Designing a minibinder for a head-to-tail stopper

How can a small protein cover a surface where aromatic rings and oily side chains lie among acids and bases? Burying the nonpolar groups is generally favorable, but any charged group covered along with them needs a partner to replace the water it loses. That is the problem posed by this site on the head-to-tail stopper from Micrococcales, approached here with a helical binder of 94 residues. All structures and outcomes below reflect a computer model's picture of the interface, not laboratory measurement.

The target sequence, which may be one domain of the protein: MGSMRHRGGETVTLHPLIDGAEDAHGNPIEEWGPDVERKKCAIEPRVHEVDTELGRSAVIYGFNVYDTFDSPVAEKDEMTVRGVRCKVDGEIARWLNPFTGQPKGSVITLKRVDG

The starting binder: SEEEVRAFARRMERELGGLTPPDVFLWLQSAGYLSRAERIVFLRGARERIEELIRKYRRMLRRTRDEEARRMLRELIEMSREVLEEIEEALRAQ

Folding the sequences together gives this model.
Amino acid sequence: MGSMRHRGGETVTLHPLIDGAEDAHGNPIEEWGPDVERKKCAIEPRVHEVDTELGRSAVIYGFNVYDTFDSPVAEKDEMTVRGVRCKVDGEIARWLNPFTGQPKGSVITLKRVDG
Amino acid sequence: SEEEVRAFARRMERELGGLTPPDVFLWLQSAGYLSRAERIVFLRGARERIEELIRKYRRMLRRTRDEEARRMLRELIEMSREVLEEIEEALRAQ
Repeated sequence: MGSMRHRGGETVTLHPLIDGAEDAHGNPIEEWGPDVERKKCAIEPRVHEVDTELGRSAVIYGFNVYDTFDSPVAEKDEMTVRGVRCKVDGEIARWLNPFTGQPKGSVITLKRVDG
Repeated sequence: SEEEVRAFARRMERELGGLTPPDVFLWLQSAGYLSRAERIVFLRGARERIEELIRKYRRMLRRTRDEEARRMLRELIEMSREVLEEIEEALRAQ
């Protein structure tokens, strides 16, 4: 059984953002909940062509993560994929079977976080 | 009916062009719900899409010097070739 037939087998880490967190003075802060592992995800590198001083070249912008339909990832969360910290880039696509309309999975589009 | 198959073919023309290799794979896993005629239309369109992606990734790889990007492009090509093999197998089974 080849790993590609299932499109899964990679573990990624979800970093849930705690919404509305504040310090003791009521100032908003970023507070992250416990890490959550997402197992058996399929990963697609996001590559785009850009103009460089050497001509057109591909760059890696992030990853698409294929998870279950009920994935707990939210748009304000972050994820680590292959050691790279990423932000969710846009809406998470809840993917329906294109022929029957039944729930099938989710696609989480991620953008690398610089720095 | 012929009308239904033609409508399905137009739908495939609109929708397959945006799919990534994992998208095509997921659609392929669901093709059993299609009639034989619709399944053949889908499989041929999916093959065309994957072949297009392979050509695209190969062109990008030829021009790309960054080693991380090159590794990812090779991964995308390999992924696409595996999906293509599954499509071809499914076409033979029709």

Each variant is made from, and compared with, the current lead, which at first is the starting binder. Changes are always in the binder.

What happens when T20V and L76A are made together? The binder's loop residue T20 hydrogen-bonds to the target's E44 and Y66, while L76, in helix 4, rests against the target's P45 and V47. Predicted affinity decreases sharply, and the model cannot place the binder with confidence. Valine lacks threonine's hydroxyl and alanine leaves much of leucine's space empty, so either change could be responsible.

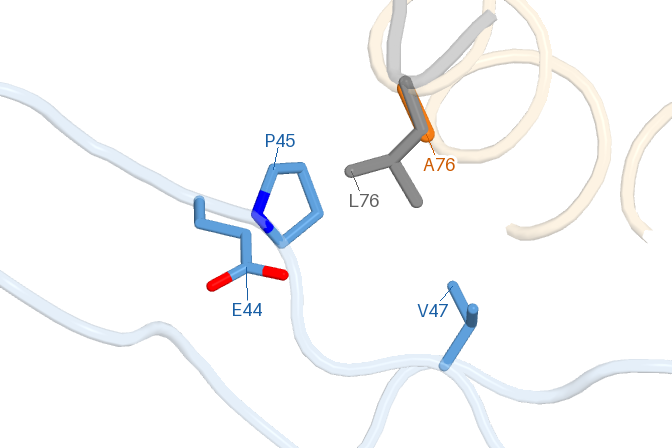
L76A, laid onto the earlier pose near the target's E44, P45 and V47, with the old side chain gray, the new one orange and target residues blue. Throughout, dashed lines are the polar contacts of just the one model drawn; the text counts only contacts that most of the models share.

What does swapping leucine for its isomer, L34I, do? L34 sits in the loop after helix 2, against the target's F99. The variant is predicted to bind far more weakly. Isoleucine still meets F99, but the binder shifts and its W27 loses the target's W95. Branching closer to the backbone may disturb the fit even though the side chain is just as oily.

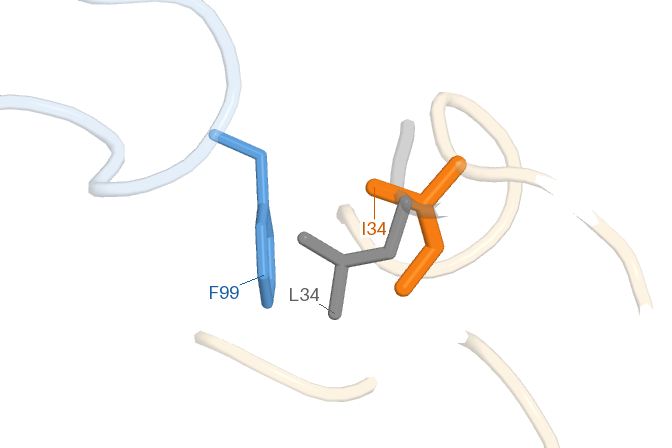
L34I with the target's F99.

How does P22G fare alongside L76A? P22, in helix 2, lies against the target's E44 and Y66, and L76 covers the target's P45 and V47. The calculation strongly disfavors the pair and finds no reliable placement. Glycine gives up both the ring's surface and its rigidity, but with L76A present again, its share of the loss is unknown.

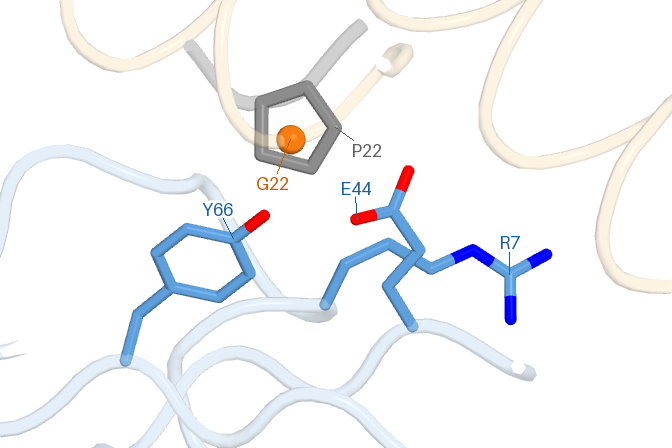
P22G with the target's R7, E44 and Y66.

What is the effect of E86L? E86, in helix 4, has no lasting contact with the target. The modelled interaction gets weaker. Leucine makes no lasting contact either, so the contacts leave this result unexplained.

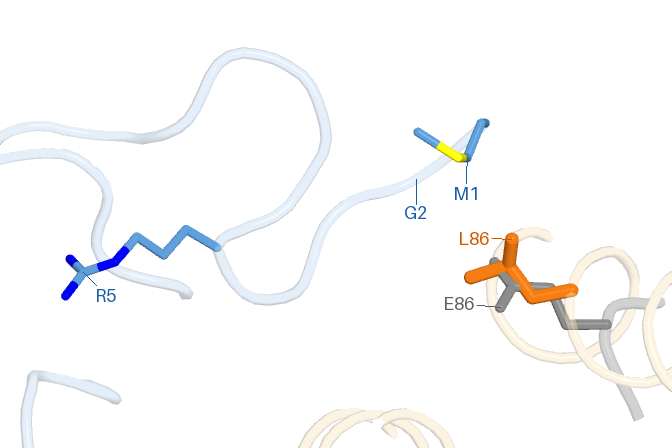
E86L with the target's M1, G2 and R5.

What comes of replacing a ring with a branched chain, F25I? F25, in helix 2, lies along the target's R5, H6 and R7. The variant is expected to be a weaker binder. Isoleucine reaches only R5, which suggests that the broad, flat ring is better at spanning this stretch.

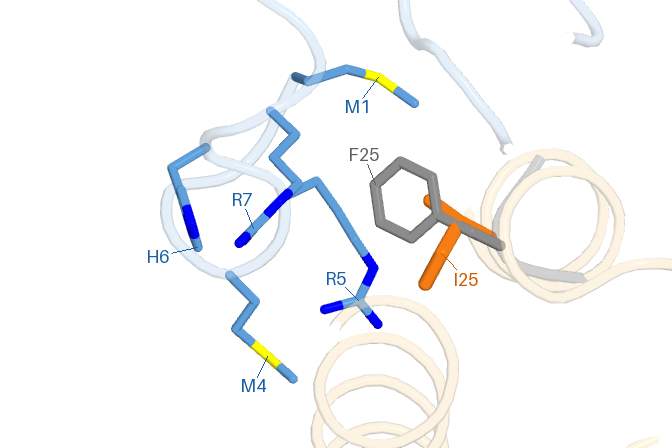
F25I with the target's R5, H6 and R7.

How do Y57F and A69V work out together? Y57, in helix 3, only grazes the target's E44, and A69, in helix 4, nestles against the target's A58 and I60. Predicted affinity decreases. F57 now meets the target's V47, V69 keeps alanine's partners, and some contacts appear elsewhere. However, the binder's T64 stops resting against the target's A58, and its E68 loses a salt bridge to the target's R112. These losses may outweigh the gains, though neither change can be singled out.

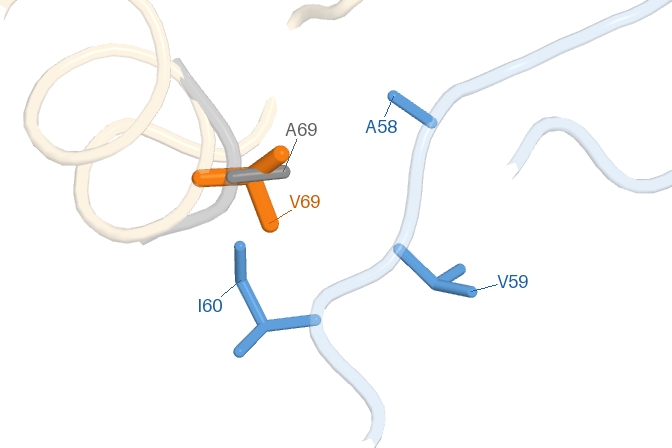
A69V with the target's A58, V59 and I60.

What about a shorter acid at position 86, E86D? The glutamate there has no steady partner on the target. This variant is predicted to bind more weakly. Aspartate just brushes the target's G2, and the binder's A69 loses the target's A58. Keeping the charge is apparently not enough; aspartate's lower helix propensity may matter, but the contacts offer no clear cause.

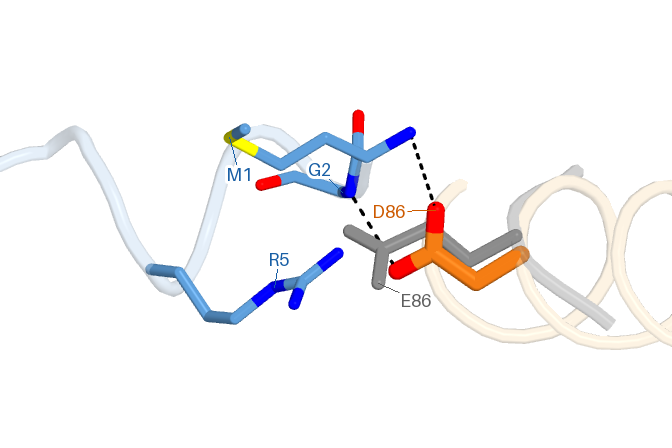
E86D with the target's M1, G2 and R5.

How does the design respond to F42E? F42, in helix 3, is among the binder side chains gathered around the target's F99. The modelled interaction gets much weaker, with no dependable arrangement of the two proteins. The likely reason is that a charge replaces a ring in a nonpolar pocket, where it is costly to bury.

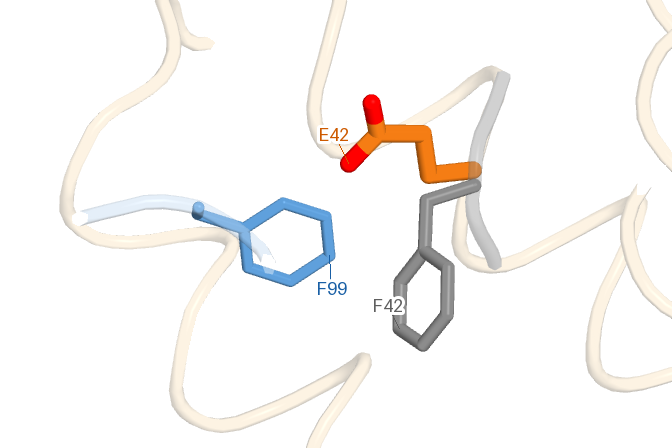
F42E, laid onto the earlier pose, with the target's F99.

What does reversing a charge with E75R do? E75, in helix 4, touches the target's P45 and forms a salt bridge with its R82, but also sits near its like-charged E10. The variant is strongly disfavored by the calculation, and its placement becomes uncertain. Arginine might pair with E10, but it would face R82 with a like charge, so the original salt bridge seems to count for more.

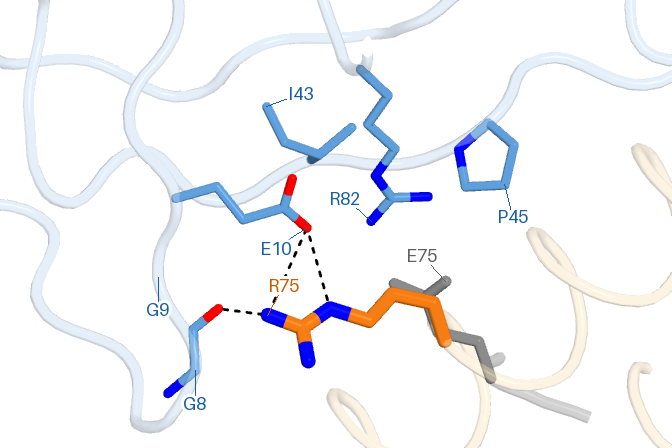
E75R with the target's E10, P45 and R82.

What follows from introducing aromatic rings with S30F and L76Y? S30, in helix 2, hydrogen-bonds to the target's N97 and touches its F99, while L76 sits over the target's P45 and V47. Predicted affinity falls steeply, and no trustworthy complex emerges. Either ring could crowd the interface, and phenylalanine also lacks serine's hydrogen-bonding group.

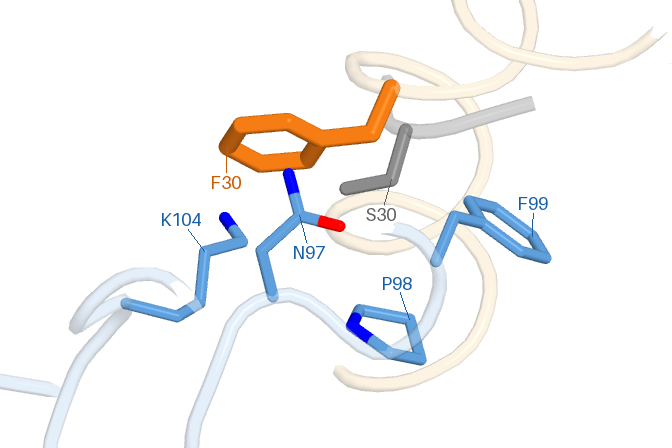
S30F with the target's N97, P98, F99 and K104.

And an acid at that position, S30E? The short serine reaches the target's N97 and F99. The variant is predicted to bind more tightly and becomes the current lead, so S30E is carried forward. Glutamate keeps the hydrogen bond to N97, lies against both N97 and F99, and adds a salt bridge to the target's K104. The binder's M12 also comes into contact with F99. Glutamate probably suits the spot because its carbon stem can cover nonpolar surface while its tip reaches the lysine.

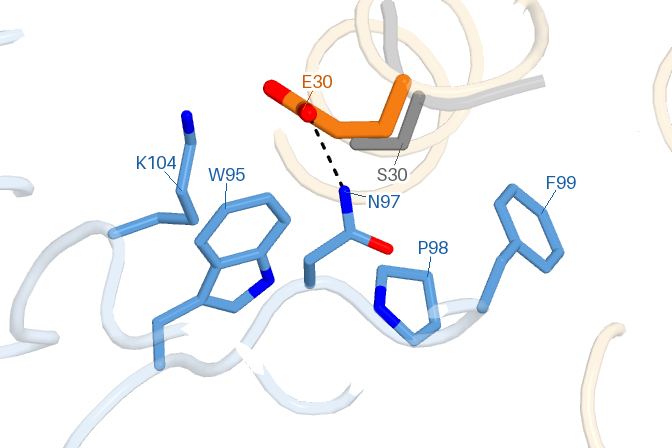
S30E with the target's N97, F99 and K104.

What happens with L73I and E75P, both in helix 4? L73 touches the target's V47, and E75 lies by the target's P45 and E10 while pairing with its R82. The result is expected to be a much weaker binder, and the model settles on no convincing position for it. Proline would remove the salt bridge and could kink the helix, although L73I may also contribute.

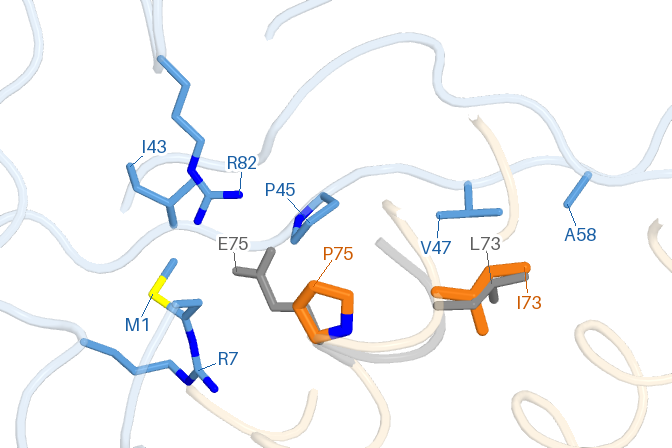
E75P and L73I, laid onto the earlier pose, with the target's P45, V47 and R82.

How does a polar side chain fare at position 26, as L26Q? L26, in helix 2, leans against the target's Y66 and W95. The calculation strongly disfavors the change and cannot position the binder reliably. With these neighbors around it, an amide apparently fails to make up for leucine's nonpolar contact with the rings.

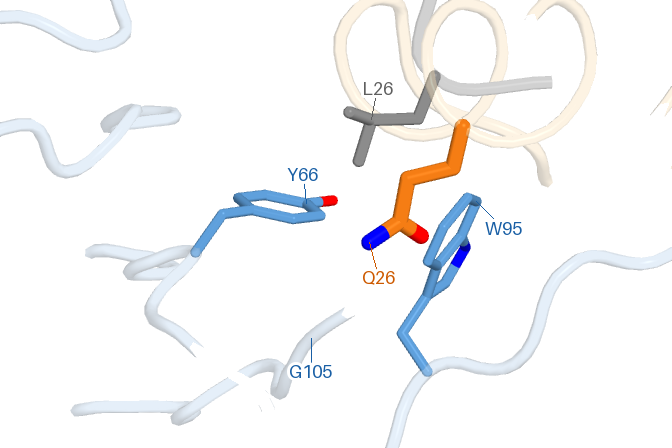
L26Q, laid onto the earlier pose, with the target's Y66 and W95.

What do E30D and Y33Q do as a pair? E30 engages the target's N97, F99 and K104, and Y33, further along helix 2, rests on the target's T100. The modelled interaction gets weaker. Aspartate keeps the hydrogen bond and salt bridge but no longer touches F99, and Q33 still meets T100. The binder's E68 also loses the target's I60. The shorter stem at position 30 is a plausible cause, but so is the missing ring at 33.

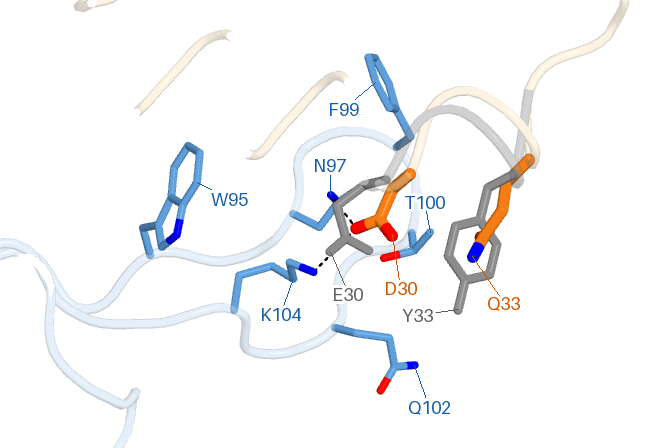
E30D and Y33Q with the target's N97, F99, T100 and K104.

What is the outcome of E30M with R65V? E30 hydrogen-bonds to the target's N97 and pairs with its K104, whereas the loop residue R65 only skims the target's L54 and S57. Predicted affinity decreases greatly. Methionine lies against the target's N97, P98, F99 and K104 without the hydrogen bond or salt bridge, and V65 grazes S57. Covering this patch without pairing with its polar groups is probably costly, though R65V cannot be excluded as a cause.

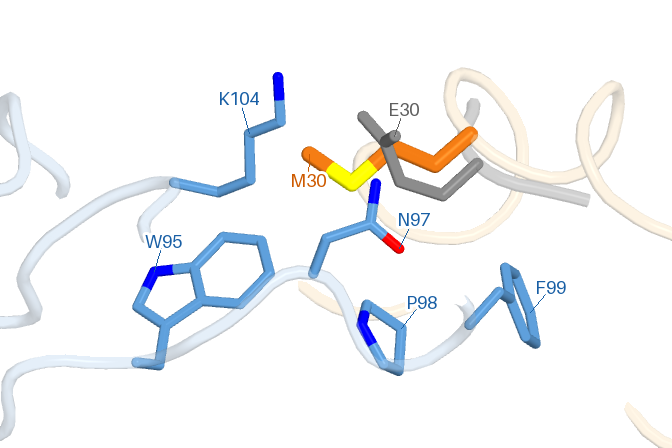
E30M with the target's N97, P98, F99 and K104.

How does L26Q behave in combination with E30D? L26 contacts the target's Y66 and W95, and E30, a helical turn away, spans the target's N97, F99 and K104. The variant is predicted to bind far more weakly, with no credible docked position. L26Q alone gives a similar result, so this says little about the aspartate.

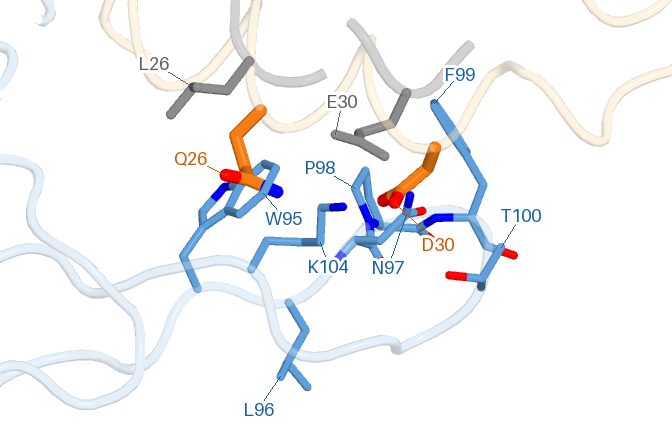
E30D and L26Q, laid onto the earlier pose, with the target's W95, N97, F99 and K104.

How does L26Q behave in combination with D23Q? D23, in helix 2, hydrogen-bonds to the target's Y66, the same ring that L26 touches along with the target's W95. Predicted affinity increases, and this variant becomes the current lead, carrying both changes and S30E. Q23 lies against Y66 without the old hydrogen bond, Q26 both touches and hydrogen-bonds to W95, and E30 now also leans on the target's K104. Since L26Q alone is strongly disfavored, D23Q makes the difference in this setting. Perhaps Q23 takes over covering Y66, leaving Q26 free to engage W95. What D23Q would do beside the original leucine is unknown.

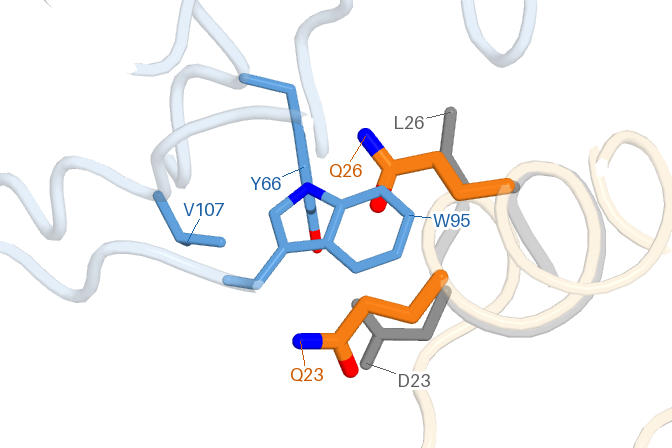
L26Q and D23Q with the target's Y66, W95 and V107.

What results from L34Y and E68D? L34 adjoins the target's F99, while E68, in helix 4, touches the target's I60 and forms a salt bridge with its R112. Predicted affinity is essentially unchanged, and the current lead stays. Y34 still meets F99, but D68 has no lasting partner, and the binder's F8, R11 and M12 lose their contacts with the target's P98 and F99. Meanwhile T20 gains a hydrogen bond to the target's E44, and Q23 hydrogen-bonds to the target's Y66 and touches its W95. The gains and losses may roughly cancel.

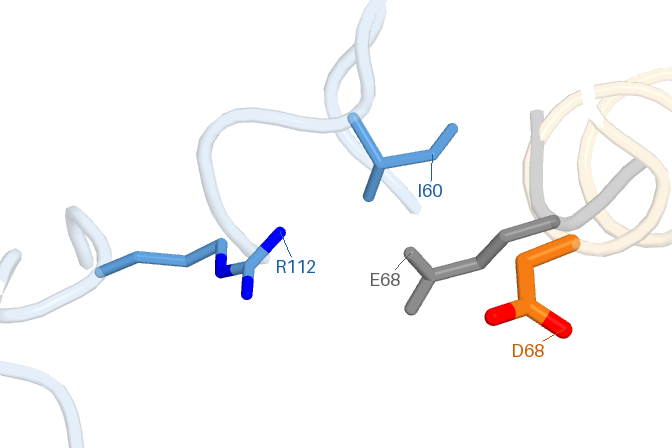
E68D with the target's I60 and R112.

What does a positive charge at position 30, E30R, do? E30 lies along the target's N97, F99 and K104, hydrogen-bonding to the asparagine and pairing with the lysine. The variant is expected to be a much weaker binder. Arginine touches the same residues, but loses the hydrogen bond and puts a like charge beside K104. As a lone change, it supports the inference that this spot needs the right polar tip as well as reach.

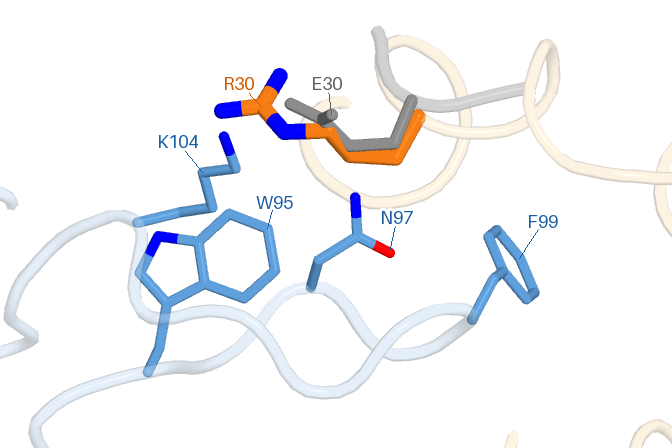
E30R with the target's N97, F99 and K104.

The best design overall therefore carries D23Q, Q26 in place of leucine, and S30E. It is predicted to bind far more tightly than the starting binder, and the model is confident of its interface.

Its sequence: SEEEVRAFARRMERELGGLTPPQVFQWLQEAGYLSRAERIVFLRGARERIEELIRKYRRMLRRTRDEEARRMLRELIEMSREVLEEIEEALRAQ

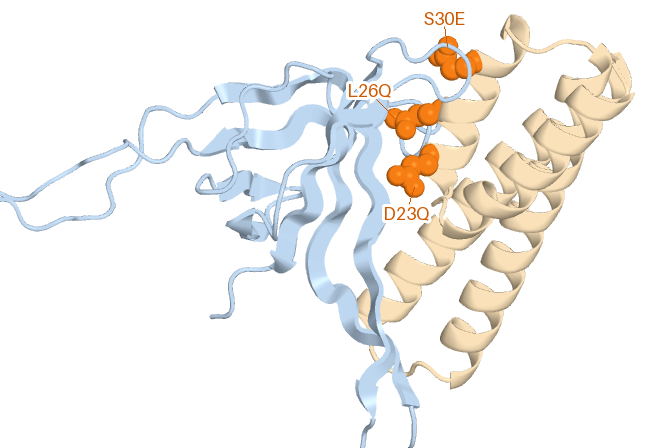
The whole final complex, with the target pale blue, the binder pale orange and the side chains that differ from the start as orange spheres.

So what does this target want from a binder? The predictions favor a nonpolar pocket around the target's F99, formed by the binder's F8, M12, W27, L34 and F42. At its rim they favor glutamate at 30, which reaches the target's N97 and K104. Against the target's Y66 and W95 they favor glutamines at 23 and 26 together, beside the retained T20 and P22, and along the target's H6 and R7 they favor a ring at 25.

In helix 4, the favored design keeps leucines at 73 and 76 over the target's P45 and V47 patch, although these are changed only in pairs with other positions. It also keeps an acid at 75 facing the target's R82. Glutamate is preferred at 86, and in the final model it does reach the target's H6 and R7. The salt bridge from E68 to the target's R112 appears less critical, since a variant without it is predicted to bind about as well.

The predictions argue against an acid at 42, isoleucine at 25 or 34, arginine at 30 or 75, and glutamine at 26 while aspartate remains at 23.